The surface that the binder covered on the bacterial plasmid maintenance system killer protein was mostly helical, with short loops alongside, and it mixed charged side chains with nonpolar ones. The binder was a helical miniprotein of 88 residues. All structures and outcomes described here were predicted by a model, and none came from an experiment.

Target sequence: MIINFADKVTEDIFNGLDSKAARSVPQTIWRTAVRKLDMINAAAEIRDLRVPPANRLEKLKGNLSDFYSIRINDQYRIIFRWNNHNAEDVLITDYH

Starting binder sequence: GLEDMVDDAEDFLAVNRILRRQGKNLAPKSARQYIKRLKELIRAFKRYLREGGPTREQRRQIYRLIRESKEAIRELEEGIEERRRRAQ

Co-folded model of the target and the binder:
Amino acid sequence: MIINFADKVTEDIFNGLDSKAARSVPQTIWRTAVRKLDMINAAAEIRDLRVPPANRLEKLKGNLSDFYSIRINDQYRIIFRWNNHNAEDVLITDYH
Amino acid sequence: GLEDMVDDAEDFLAVNRILRRQGKNLAPKSARQYIKRLKELIRAFKRYLREGGPTREQRRQIYRLIRESKEAIRELEEGIEERRRRAQ
């Protein structure tokens, strides 16, 4: 279950709010982002997010080593911490 | 395109399956939204079968996704109806 977001942008998109903050992310990806956020919120275990394979679930390395990532498209991802059935610091990001 | 339709359907189906394994249902508003989108996807898949020239492998994938989407729609409708009955 998602217990918090790292920014207002991600929170507003999850809640279906068409705000100025939410519009900093292209509206073309909002529906996909919401579906992926729904999956993160529904997951009981991190391995639930391996399906569908298009999620490309991975644990990040380096300064983001506490984070997991699932893919939205070639340009955007959702990153989050995973602790005891919960997702924390959930963030939509442009992942270079 | 076909790849986008497949990705959309698999995401909706995954969320429903994850919740159902936990004995949970989507809230009625979200469930109605999923039903609407899955019905739209089924229509788009059927059109692609007629007009899109799918390969044999793509036809098998489309038929599977139509079947699974119809099953998910029934499950979502049952969940909405169950909540309506409990509210009365």

The binder's first helix ran from the target's basic residues R35 and K36, across M39 and A42, toward A44 and D48. Its second helix approached the target's R31 and D38. Each mutant was made from the reference, the best design up to that point, and was compared with it. The starting binder served as the first reference.

The first mutant carried D8->E in the binder's first helix, where the aspartate had rested against the target's R35 and formed a salt bridge with it. Predicted affinity rose sharply. The glutamate still lay against R35, but its salt bridge was now with the target's R31. The extra methylene probably let the carboxylate reach one arginine while the rest of the side chain stayed beside the other. This mutant became the reference, and E8 was carried forward.

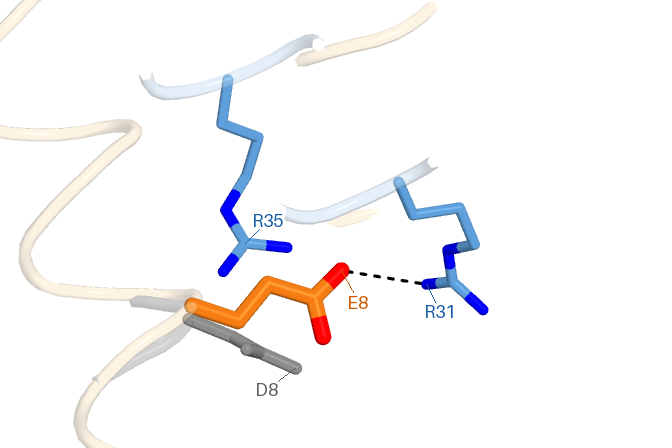
The D8->E swap beside the target's R31 and R35, with the old side chain in gray, the new one in orange and target residues in blue. These views use one predicted model apiece and draw its polar contacts as dashes; the text goes by what most predictions agree on, which may be fewer bonds.

The swap I18->R, farther along the same helix, replaced an isoleucine that had nestled against the target's A42 and D48. By the model, this mutant was far less likely to bind. It could not be placed reliably on the target, so its contacts were unknown. Although the nearby aspartate might seem to invite an arginine, a long, charged side chain was probably a poor substitute for compact nonpolar packing against A42.

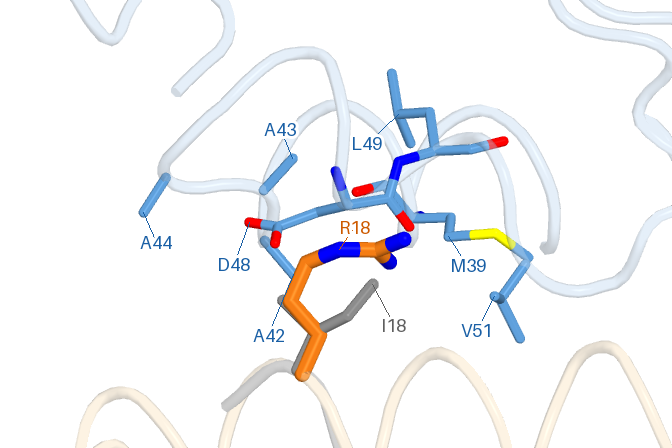
The I18->R mutant laid onto the reference pose, with the target's M39, A42, A43, A44, D48, L49 and V51.

In E8->W, a tryptophan took the place of the binder glutamate that paired with the target's R31 and leaned on R35. Predicted affinity fell steeply, and no dependable bound arrangement emerged. An indole ring can stack against arginine, but here it apparently could not make up for the missing negative charge, and its bulk may have been hard to accommodate.

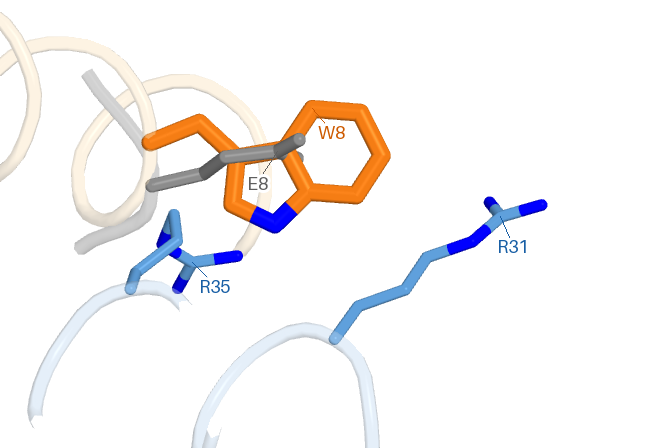
The E8->W swap with the target's R31 and R35.

The next mutant combined Q22->R and R43->E. The binder's Q22 had hydrogen-bonded to the backbone of the target's A42 and touched A44, while the binder's R43, in the second helix, had no persistent partner on the target. The pair was predicted to diminish binding. R22 kept the glutamine's contacts and E43 stayed out of the interface, but the binder's E8 lost its salt bridge to the target's R31. That distant loss may have contributed, though it could not be assigned to either swap.

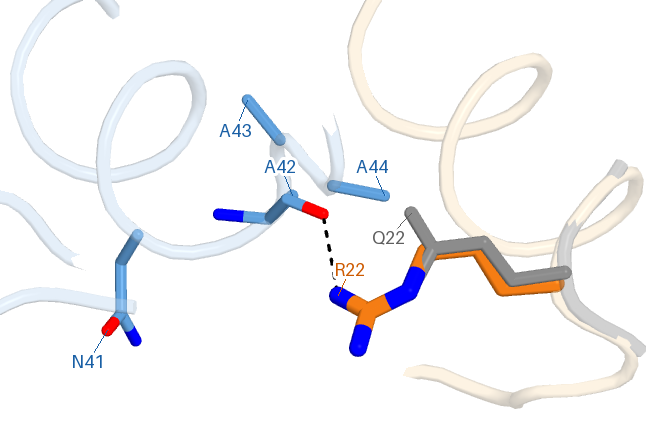
The Q22->R swap with the target's N41, A42, A43 and A44.

Adjacent residues of the first helix were enlarged in A14->V and V15->F. The alanine had sat against the target's M39, and the valine against both D38 and M39. Predicted affinity was much lower, and the model settled on no trustworthy complex. Small residues at a closely fitted helix face often leave little spare room, so crowding was a plausible cause, whether from one swap or both.

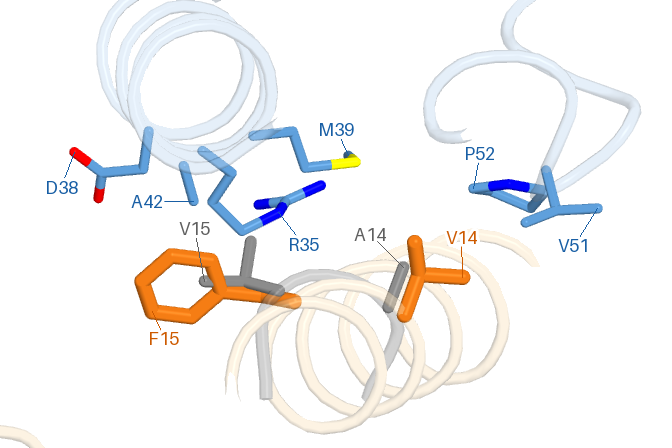
The A14->V and V15->F swaps with the target's R35, D38, M39, A42, V51 and P52.

Two binder arginines were exchanged for nonpolar residues in R21->L and R37->F. R21 had formed a salt bridge with the target's D48, whereas R37, in the second helix, had stood near the like charge of the target's R31. Together the swaps were predicted to diminish binding greatly. Neither new side chain made lasting contact with the target. Any relief from repulsion was apparently outweighed, perhaps by the loss of the ion pair with D48.

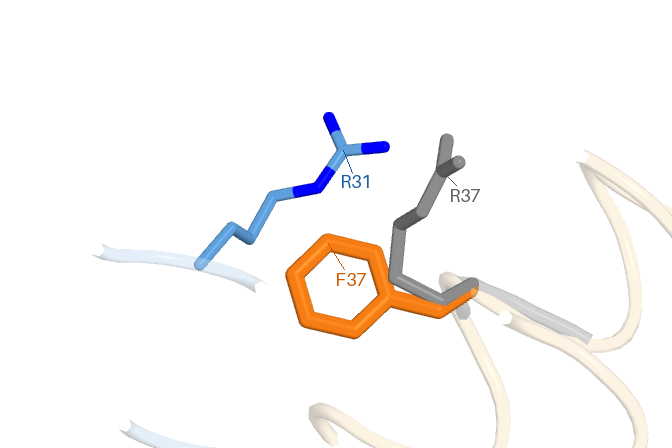
The R37->F swap with the target's R31.

Another mutant shortened two side chains of the first helix, with E10->D and I18->A. The glutamate had touched the target's P52, and the isoleucine A42 and D48. A large fall in predicted affinity followed. D10 still reached P52, but A18 met only A42, and the binder's A14 no longer touched the target's M39. Thinner packing in the middle of the interface was the likely explanation, although a cost from the shorter acid could not be excluded.

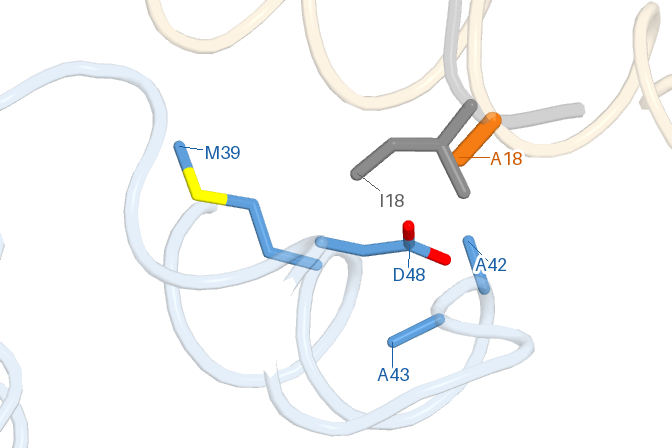
The I18->A swap with the target's M39, A42, A43 and D48.

The swaps E8->Q and I18->R neutralized the binder acid beside the target's R31 and R35 and replaced the isoleucine lying on A42 and D48. The model rated this mutant much less likely to bind and gave it no reliable position on the target. The arginine alone had already caused a large predicted loss, so the result revealed little about glutamine, which can form hydrogen bonds but cannot form a salt bridge.

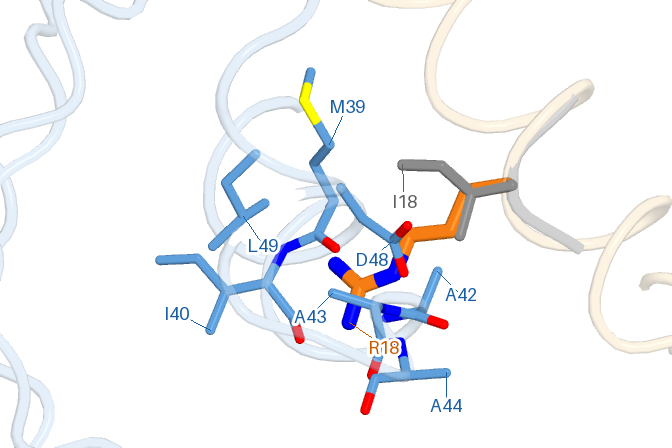
The I18->R swap, with the mutant laid onto the reference pose, near the target's M39, I40, A42, A43, A44, D48 and L49.

With R21->K and R37->P, the changes again fell on the binder arginine paired with the target's D48 and the one near the target's R31. Predicted affinity was lower. K21 preserved the salt bridge, and P37 had no regular contact with the target, so the contacts alone did not explain the decline. Proline lacks a backbone amide hydrogen and may have disturbed the second helix, or lysine may have been a weaker partner for D48.

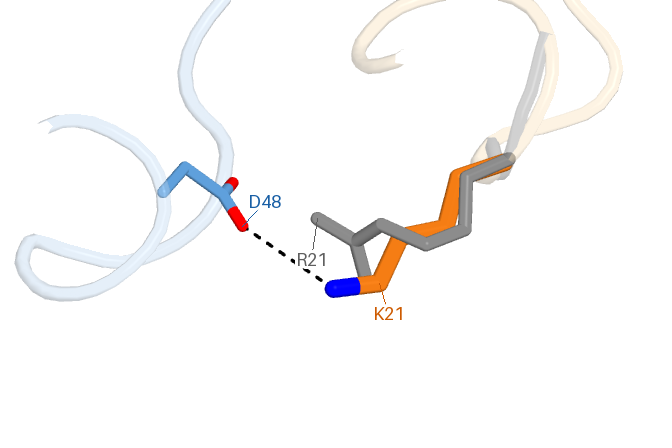
The R21->K swap with the target's D48.

Q22->R was then made alone, at the binder glutamine that hydrogen-bonded to the backbone of the target's A42 and lay against A44. This mutant was less likely to bind, by the model. The arginine reproduced both interactions, leaving no evident cause among the contacts. Holding a longer, more flexible side chain in place may have cost more for the same return. The result did show that this swap was unfavorable even without R43->E.

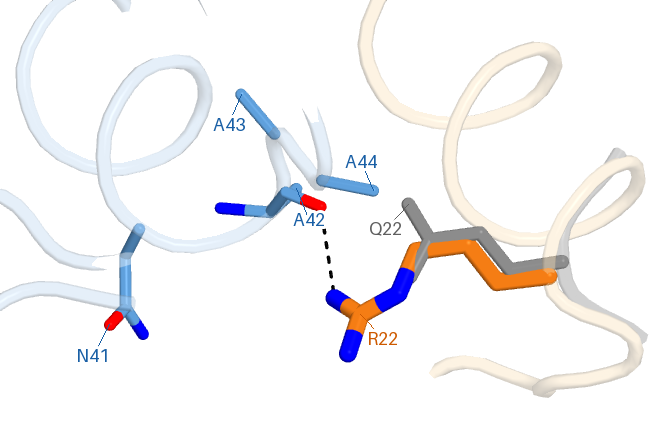
The Q22->R swap near the target's N41, A42, A43 and A44.

In the binder's third helix, R83->A trimmed an arginine that had no sustained contact with the target. Predicted affinity was essentially unchanged. The alanine was equally uninvolved, which suggested that the position lay too far from the interface to matter. The swap was not retained.

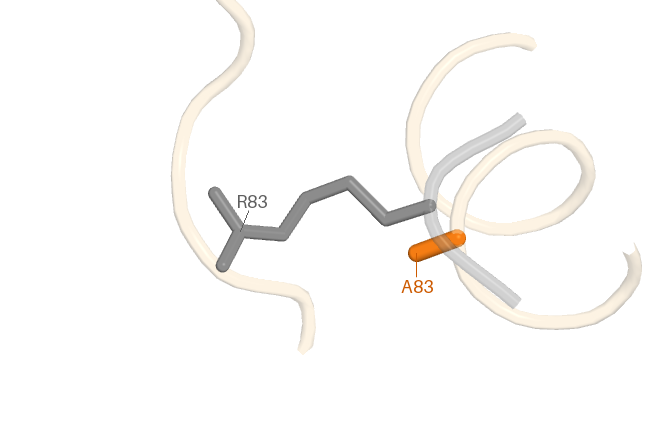
The R83->A swap, with no target residue close enough to be drawn.

The following mutant paired V15->M with R37->K. The binder's valine had rested on the target's D38 and M39, and its arginine had stood near the target's R31. Predicted affinity fell markedly. M15 touched D38, M39 and also A42, while K37 had no lasting partner. Elsewhere, the binder's A14 shifted from the target's M39 to V51, its L19 left the target's A42, and its Y34 lost a hydrogen bond to the target's D38. The longer methionine may have pushed the surfaces out of register, though its effect could not be separated from the lysine's.

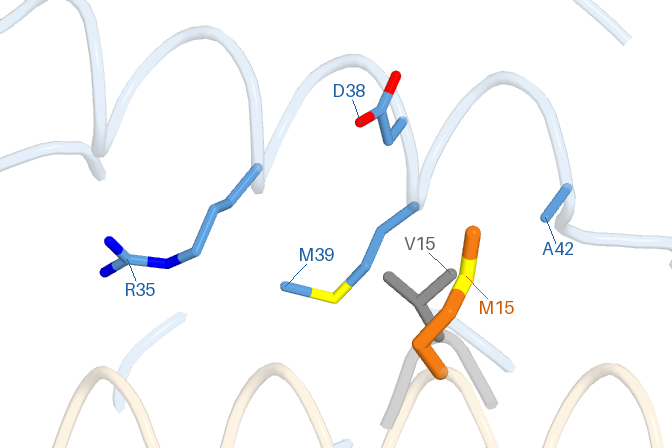
The V15->M swap with the target's R35, D38, M39 and A42.

E77->K reversed a charge in the binder's third helix, at a glutamate that had no stable target partner. The mutant was about as likely to bind as the reference, by the model. The lysine found no partner either, and its charge presumably faced solvent. The reference stayed as it was.

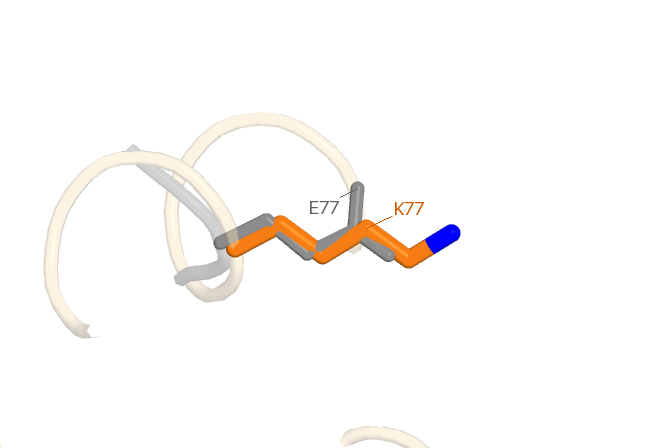
The E77->K swap, with no target residue near enough to appear.

A charge was also reversed near the start of the first helix by E3->K, where the glutamate had made no consistent contact with the target. Predicted affinity held roughly level. The lysine came near the target's R71, but this meeting of like charges seemed to cost little, perhaps because side chains at an exposed helix end can move apart. The binder kept E3.

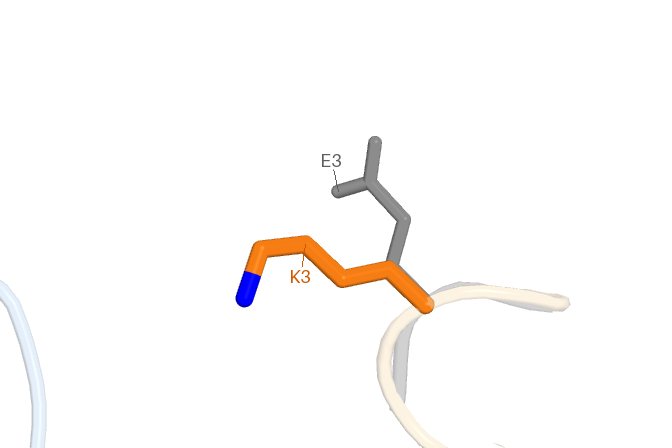
The E3->K swap, shown without target residues.

F12->W and I18->K replaced the binder phenylalanine lying against the target's R35 and the isoleucine touching the target's A42 and D48. The combination was predicted to diminish binding severely. No credible complex was obtained, so the new contacts could not be read. Lysine may have suited position 18 as poorly as arginine had, but the larger ring at position 12 could also have interfered.

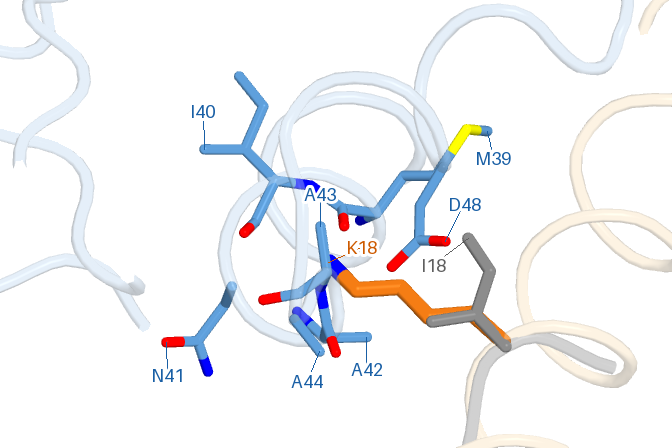
The I18->K swap, with the mutant laid onto the reference pose, near the target's M39, I40, N41, A42, A43, A44 and D48.

V15->T was combined with S30->K. The binder's valine had lain against the target's D38 and M39, while its serine, in the second helix, had no regular target contact. Predicted affinity was higher. T15 touched only D38, and K30 both leaned on that aspartate and formed a salt bridge with it. The new ion pair plausibly helped, and threonine, close to valine in size but polar, may have been a better neighbor for the acid. Neither swap was tested alone, and both were carried forward in the new reference.

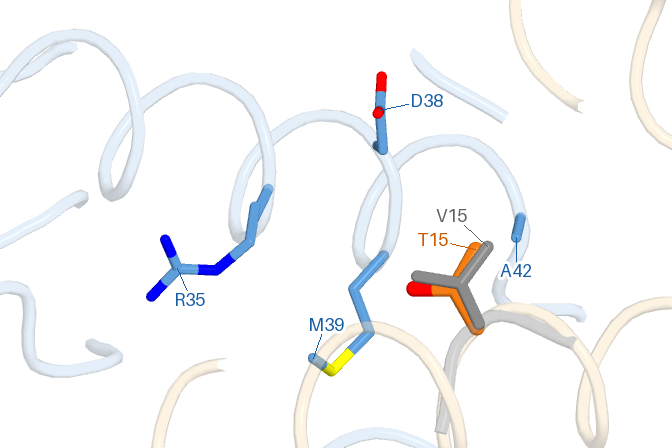
The V15->T swap with the target's R35, D38, M39 and A42.

In E8->Y and I18->Y, tyrosines replaced the binder glutamate beside the target's R31 and R35 and the isoleucine on the target's A42 and D48. By the model, this mutant was far less likely to bind. Y8 hydrogen-bonded to R35, with no salt bridge to R31, while Y18 touched D48 and the target's M39 and hydrogen-bonded to the latter's backbone. The binder's A14, T15 and K24 gained contact with the target's P52, R35 and A42, respectively, but its E10 left P52 and its D11 no longer packed against the target's R35 and K36. The rings seemed to have shifted the helix, with new contacts too weak to repay those lost.

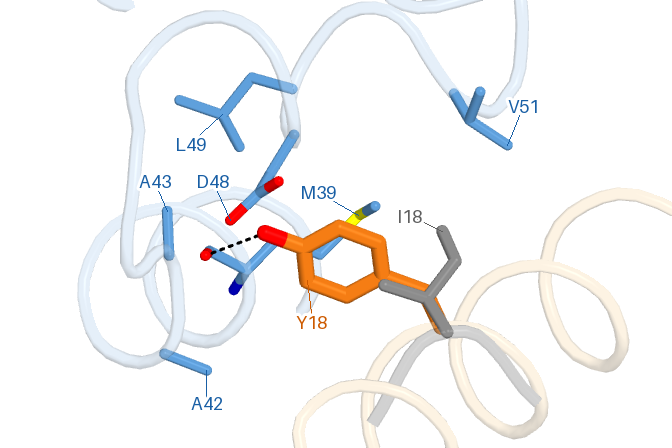
The I18->Y swap, with the reference binder laid onto the mutant's pose, near the target's M39, A42, A43, D48, L49 and V51.

Another mutant carried D11->Q and T15->F. The binder's aspartate had touched the target's R35, K36 and M39 and formed salt bridges with both basic residues, and its threonine had rested on the target's D38. Predicted affinity fell a long way, and the binder's placement became uncertain. Loss of the negative charge, crowding by phenylalanine, or both could have been responsible.

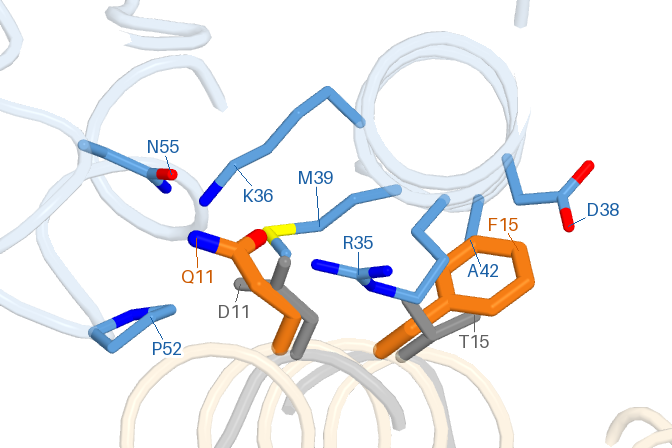
The D11->Q and T15->F swaps, with the mutant laid onto the reference pose, near the target's R35, K36, D38, M39, A42, P52 and N55.

The best design overall carried D8->E, V15->T and S30->K. Its predicted affinity was far higher than that of the starting binder, and its interface was modelled with confidence.

Final binder sequence: GLEDMVDEAEDFLATNRILRRQGKNLAPKKARQYIKRLKELIRAFKRYLREGGPTREQRRQIYRLIRESKEAIRELEEGIEERRRRAQ

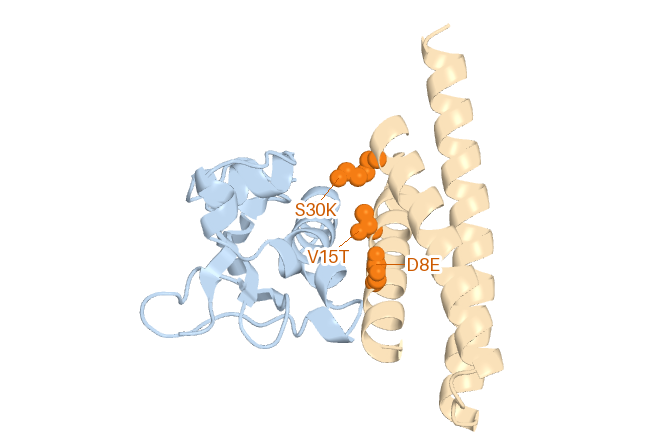
The whole final complex, with the target in pale blue, the binder in pale orange and the side chains that differ from the start as orange spheres.

The predictions favored a binder that answered the target's charges on either side of a closely fitted center. At the basic end, binder E8 reached the target's R31, and D11 paired with the target's R35 and K36, supported by binder F12 against R35 and E10 against the target's P52. In the center, the preferred binder side chains were compact: alanine at 14 against the target's M39, threonine at 15 against D38, and isoleucine at 18 with leucine at 19 over A42. The target's D38 also took a salt bridge from binder K30 and a hydrogen bond from Y34, its D48 paired with binder R21, and its A42 backbone was better served by glutamine than arginine at position 22. The predictions argued against aromatic rings at binder position 8, added bulk at 14 and 15, charged, aromatic or very small residues at 18, loss of charge at 11 or 21, and proline in the second helix, although most of these were seen only in paired swaps. Charge changes at binder positions 3, 77 and 83, away from the main interface, made little predicted difference.